Side-chain changes in an antibody Fv directed at a TonB C-terminal domain

The surface covered by the binder consisted of several β-strands and an adjoining loop on a TonB C-terminal domain-containing protein from Myxococcota. All structures and binding effects described here were computed, and none was measured.

The target sequence was: MPSPKIALALGVLLSALASADASRAAAQEDGGFDRSAASSALSSVDLAKCKNPKAARGEGHVLVRFAPSGSASEAVVDKGPMVGTPVAKCIAGQYKKAKVPAFKGQPVQVGKTFHFD

The starting Fv was: VH: DVQLQESGPSLVKPSQTLSLTCSVTGDSITKIPWSWIRKFPGNRLEYMGYVFSEGMTQYNPSLKSRISITRDTSKNQYYLDLNSVTTEDTATYYCANKSGDYWGQGTLVTVSA VL: DIVLTQSPATLSVTPGNSVSLSCRASQSVSSSLHWYQQKSHESPRLLIKFASTLNSGIPSRFSGSGSGTDFTLSINSVETEDFGMYFCQQDRSNGTTFGGGTKLEIK

Structure prediction before any mutation:
């Protein structure tokens, strides 16, 4: 086999390393993203400020989008009895404070199940 | 009152992209999550995915490589694009809000050569 | 995926009698289980949300119960307008799934 493939692999991250390498390269450009750190950050969010005797309660789910800076750029409560109520916005606001280590590539979306009393 | 209406082709050829529009009236699409659901022959229902008020999406994993749900807030519309369709994508397609309170009429899309 | 198994597949009933429809989840969905009605040539209609909460505008002859894995939709004194398909749907975690449906038909 000609040596140009070796030089290509060393000098340029091109499609000559096939779809598998392109897939891994895309994952590594997202792959500065630390999913373990995200899980820990979301588990540490304190919802106490949102407690209200009249608010909907129970198990919910939140979607959080992290920007490459590591900050949560968006958060939304997408499932559970809080959806469509004022407390859902409060809960989402607490999750929007979560931070992870900065990463490269596209924003990354993470989900978290929570219980709200 | 909120009303939804699906529009798009009723016939799509295999390997093409199926593109549908949901037009929403009576409220802004930016306020609540909006979904696409389909019903296959034989009465099986499948959630395809959602778009949220902030533009976030979540897709059924079985469709993840082929589906895109987008919106145009100035037209109060959201869209379904399903790539590389096969005859197994023949179904009635519905738009609805995520909580299921508002539904369109449904539109039958047939995938056939 | 969480599989929802509805039983029976078909239920024949004389109007005026009461019925119960079953939905069993392959793993716990807590209370994140919803019931829809779909009549021929119509869109699905949300009846019960979160296992037991009657949706606005739904007649009180409909009720839901259960949590975890076993859920029941009850219709007291079935009316002719109630015939059609009934689906359970869960959305507890990442996946949203529907049951295969129960057809309620006139006996």

Binder residues carry the prefix H: for the heavy chain or L: for the light chain, and target residues carry none. Numbering runs sequentially along each chain and follows no antibody scheme.

The starting design, which served as the initial running best, could not be placed reliably on the target, so its residues had no assignable contacts. The first mutant changed N to I at position L:94 in CDR-L3, exchanging an amide for a branched hydrocarbon. The prediction was reduced binding. No dependable pose emerged to explain it.

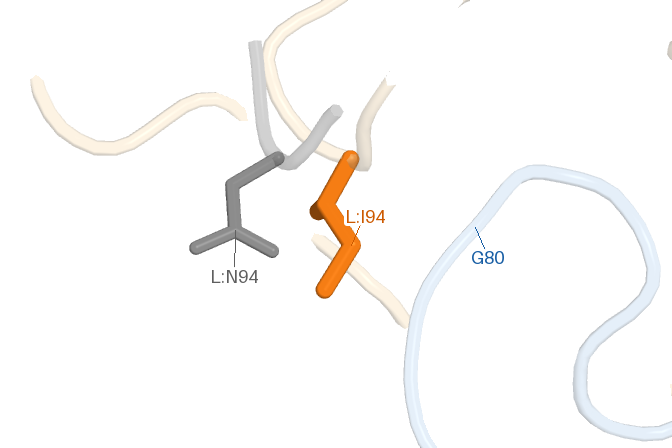
N to I at L:94 is shown near target G80, with the old side chain gray, the new one orange and the target blue. Here and below, any dashes link polar atoms that lie close in one sampled model; only those that persist from model to model count as bonds in the text.

The second mutant introduced two positive charges, F to K at position H:52 in CDR-H2 and S to K at position L:93 in CDR-L3. Against the running best, the computed outcome was a loss. Placement stayed uncertain, and neither lysine could be singled out.

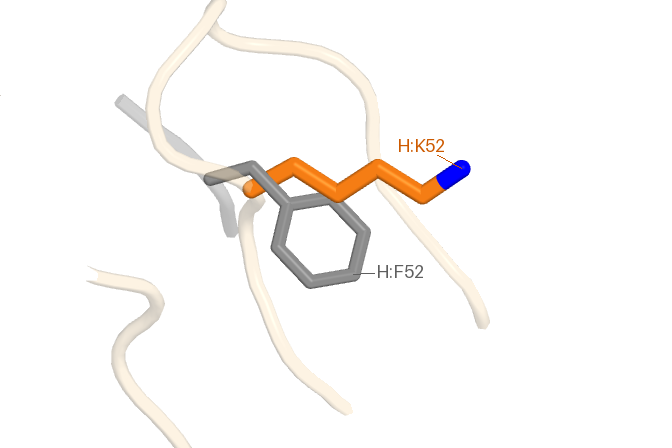
F to K at H:52 is shown with no target residue near enough to draw.

In CDR-H3, K to Y at position H:98 replaced a flexible cation with an aromatic ring. With this change, modelled binding got worse. The tyrosine had no trustworthy contacts to interpret.

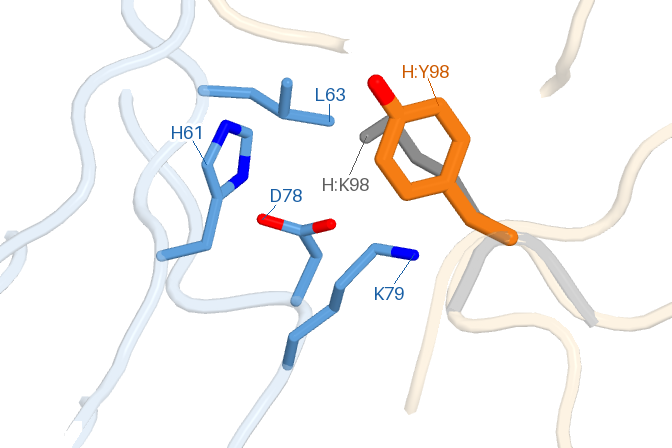
K to Y at H:98 is shown with target H61, L63, D78 and K79.

Changing E to D at position H:54 shortened a CDR-H2 side chain while keeping its charge. This was predicted to be an affinity-reducing change. The complex remained ill defined and offered no reason.

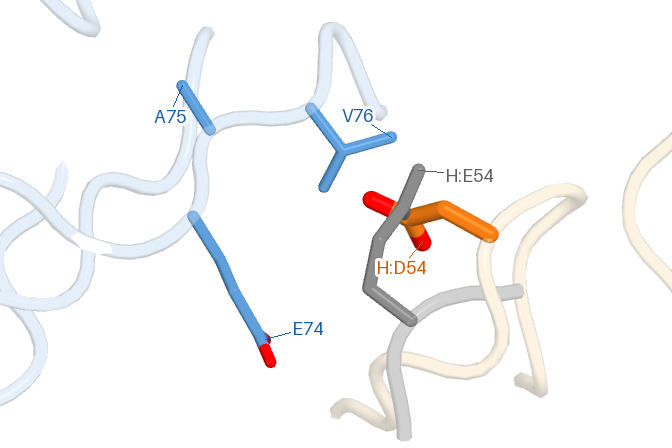
E to D at H:54 is shown with target E74, A75 and V76.

In the same loop, M to N at position H:56 and T to H at position H:57 put an amide and an imidazole side by side. After these changes, the expected affinity was lower. Without a settled pose, the cause was unclear.

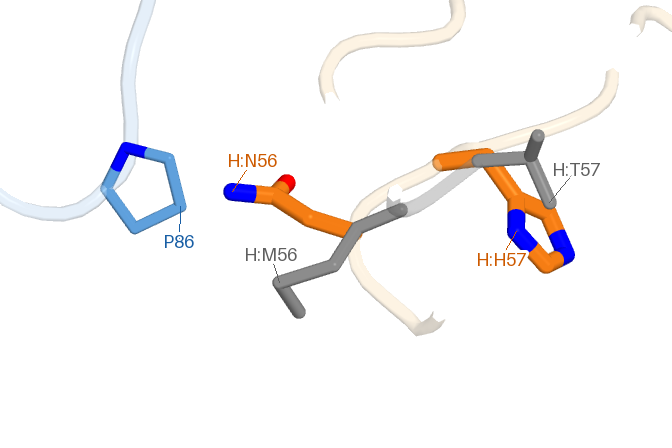
M to N at H:56 and T to H at H:57 are shown with target P86.

K to Y at position H:98 was then paired with T to E at position L:96 in CDR-L3, making the binder more negative. The calculation indicated reduced binding, again without a reliable placement. Both mutants containing H:Y98 had thus fared worse than the start.

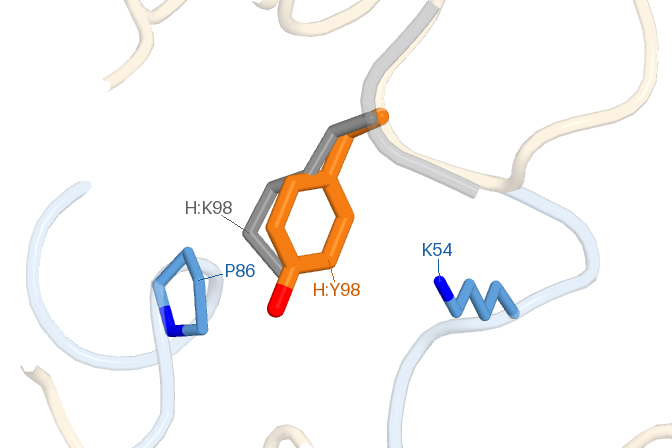
K to Y at H:98 is shown with target K54 and P86.

The next mutant removed a hydroxyl from CDR-H2 and an aromatic ring from CDR-L2, through T to A at position H:57 and F to P at position L:50. Relative to the running best, the predicted result was a loss. Proline may have constrained its loop, but no credible complex was available to support that reading.

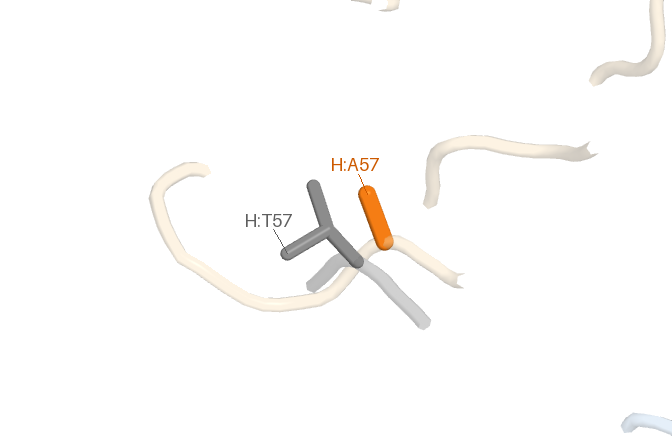
T to A at H:57 is shown with no target residue within drawing distance.

E to H at position H:54 and M to D at position H:56 together shifted an acidic group along CDR-H2. For this pair, computed binding worsened. The binder's position was still too uncertain to suggest why.

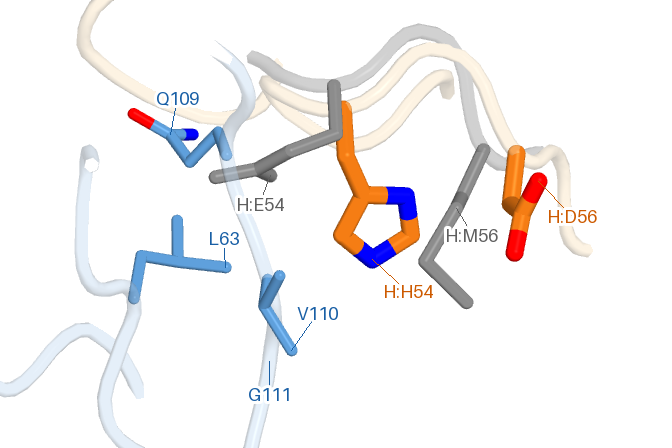
E to H at H:54 and M to D at H:56 are shown with target L63, Q109, V110 and G111.

Q to E at position H:58 added an acid to CDR-H2, while S to N at position L:93 added an amide to CDR-L3. The combination was modelled as affinity-reducing. It too lacked dependable contacts, and the starting design remained the running best.

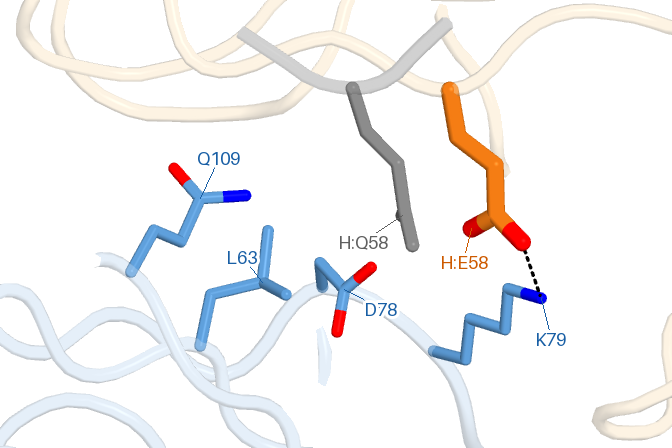
Q to E at H:58 is shown with target L63, D78, K79 and Q109.

S to Q at position L:93 and G to A at position L:95 enlarged two small CDR-L3 residues. Afterwards the predicted affinity was higher, and this mutant became the running best. The Fv could now be placed, with L:Q93 grazing target K79 and L:A95 making no persistent contact. Such sparse contacts hardly explained the gain. Alanine may have steadied the loop, since it permits fewer backbone conformations than glycine, but the two changes were never separated.

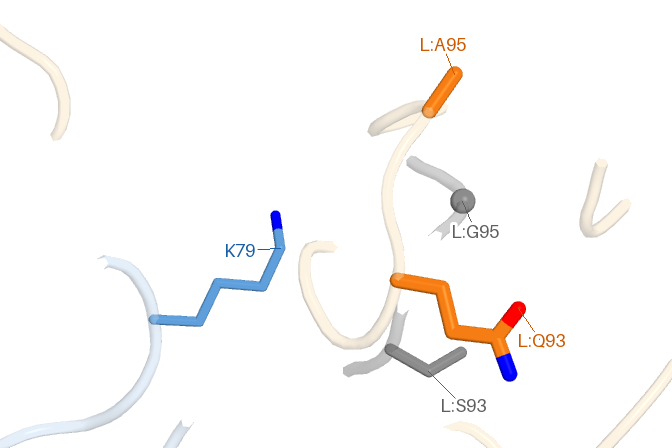
S to Q at L:93 and G to A at L:95 are shown with target K79.

On this background, Q to E at position H:58 was made alone. The glutamine had brushed target L63 and D78. The prediction was greatly reduced binding, and the change was discarded. The defined pose disappeared, plausibly because a carboxylate placed near D78 was repelled where a neutral amide of similar size had been tolerated.

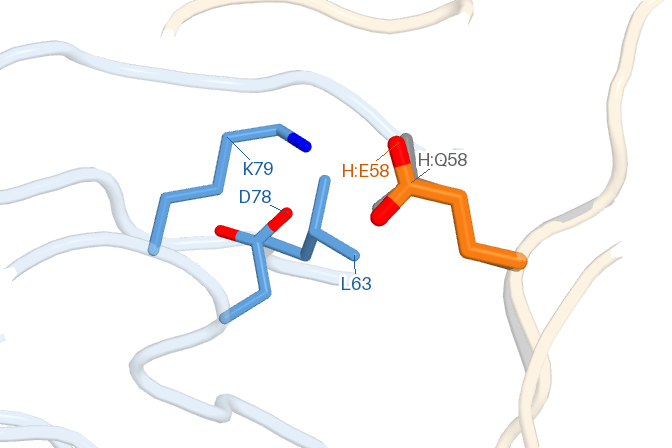
Q to E at H:58 is overlaid on the earlier pose with target L63, D78 and K79.

Another mutant combined S to M at position L:32 in CDR-L1 with T to S at position L:96. L:S32 had lacked a steady partner, and L:T96 had only skimmed target K79. Compared with the running best, the computed outcome was a large gain, and both changes were carried forward. L:M32 rested against target E59, whereas L:S96 made no lasting contact. Elsewhere, H:M56 gained packing against V64, and L:R92 lost its packing against E59. The long, flexible methionine probably reached surface that serine could not, although its contribution was not isolated.

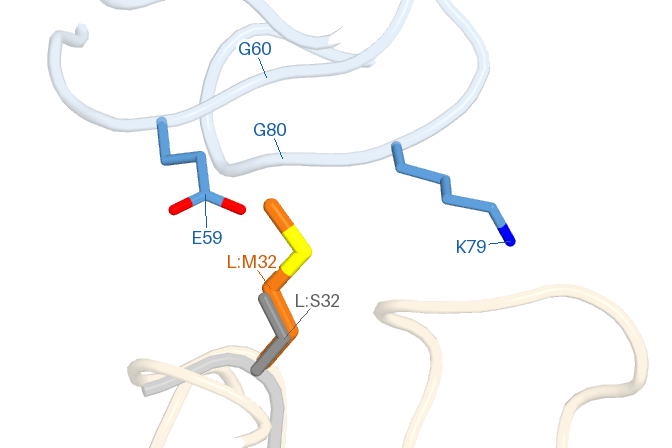
S to M at L:32 is shown with target E59, G60, K79 and G80.

Y to F at position H:50 in CDR-H2 was next combined with D to S at position L:91 in CDR-L3. H:Y50 had lain against target D78 and hydrogen-bonded to it, while L:D91 had formed a salt bridge with K79. Here, modelled binding got much worse, and the running best stood. No reliable pose survived. Phenylalanine lacks the hydroxyl and serine the charge, so the mutant probably lost its hold on two adjacent charged residues, with the share of each change unknown.

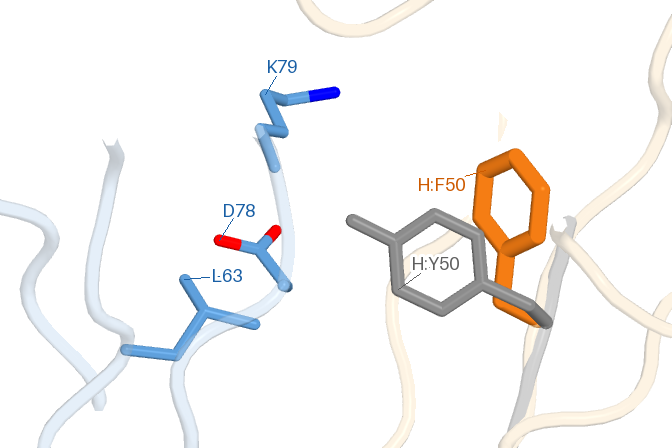
Y to F at H:50 is overlaid on the earlier pose with target L63, D78 and K79.

E to P at position H:54 was tested with D to A at position L:91. The glutamate had made only glancing contact with target E74, and the aspartate had supplied the salt bridge to K79. This pair was predicted to be strongly affinity-reducing and was not retained. The binder again could not be placed. Two large losses sharing the removal of L:D91 suggested that its charge mattered, although proline might also have distorted CDR-H2.

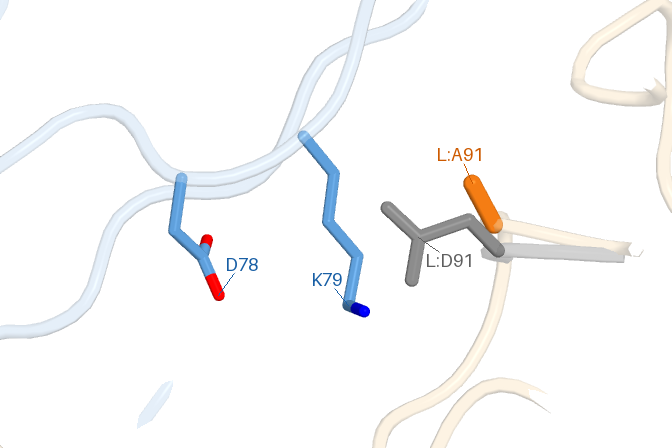
D to A at L:91 is overlaid on the earlier pose with target D78 and K79.

G to R at position H:55 added a long cationic side chain to CDR-H2, where glycine had made a backbone hydrogen bond to target R65. After this change, the expected affinity was much higher, and the mutant became the running best. H:R55 kept the backbone bond, lay against R65 and formed a salt bridge with E74. In addition, H:P33 now packed against V76, and L:S30 hydrogen-bonded to E59. The salt bridge and added packing apparently outweighed the cost of bringing two arginines together.

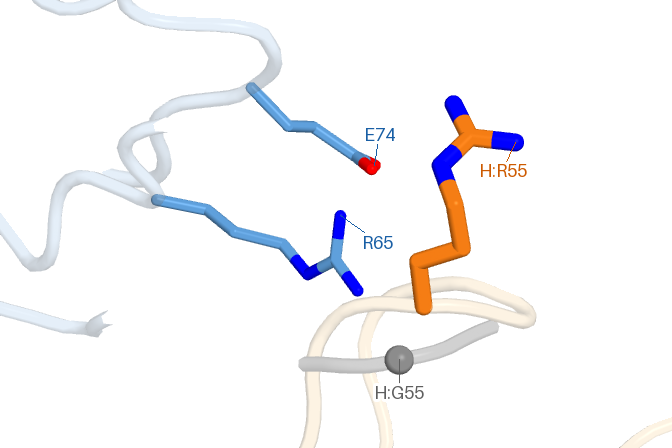
G to R at H:55 is shown with target R65 and E74.

This mutant was the best overall, with a confidently modelled interface and predicted binding far better than that of the start. It carried H:R55, L:M32, L:Q93, L:A95 and L:S96.

Its sequence was: VH: DVQLQESGPSLVKPSQTLSLTCSVTGDSITKIPWSWIRKFPGNRLEYMGYVFSERMTQYNPSLKSRISITRDTSKNQYYLDLNSVTTEDTATYYCANKSGDYWGQGTLVTVSA VL: DIVLTQSPATLSVTPGNSVSLSCRASQSVSSMLHWYQQKSHESPRLLIKFASTLNSGIPSRFSGSGSGTDFTLSINSVETEDFGMYFCQQDRQNASTFGGGTKLEIK

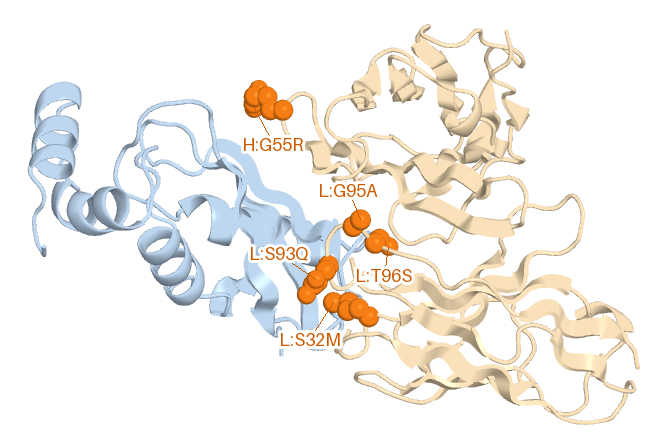
The final complex is shown with the target pale blue, the binder pale orange and side chains that differ from the start as orange spheres.

Taken together, the predictions favored complementary partners for the target's neighboring D78 and K79: a tyrosine at H:50 to hydrogen-bond with the former and an acid at L:91 to pair with the latter, though both were tested only in double mutants. H:K98 also bonded to the backbone of D78. The clearest single gain came from arginine at H:55, which reached E74. Around it, the best model used nonpolar H:P33, H:F52 and H:M56 to cover V76, with the methionine extending over L63 to R65, while H:S53 bonded to E74 and the backbone of H:T57 to Q109.

On the light chain, the favored design placed a long nonpolar side chain at L:32 against E59, K79 and G80, an aromatic ring at L:50 over G80 and P81, and polar partners for E59 in L:S30 and L:R92. It also retained L:Q93 and L:A95, with which a defined pose had first appeared. The predictions disfavored an acid at H:58 near D78, as well as the combinations that removed the charge at L:91 along with either the H:50 hydroxyl or the H:54 glutamate.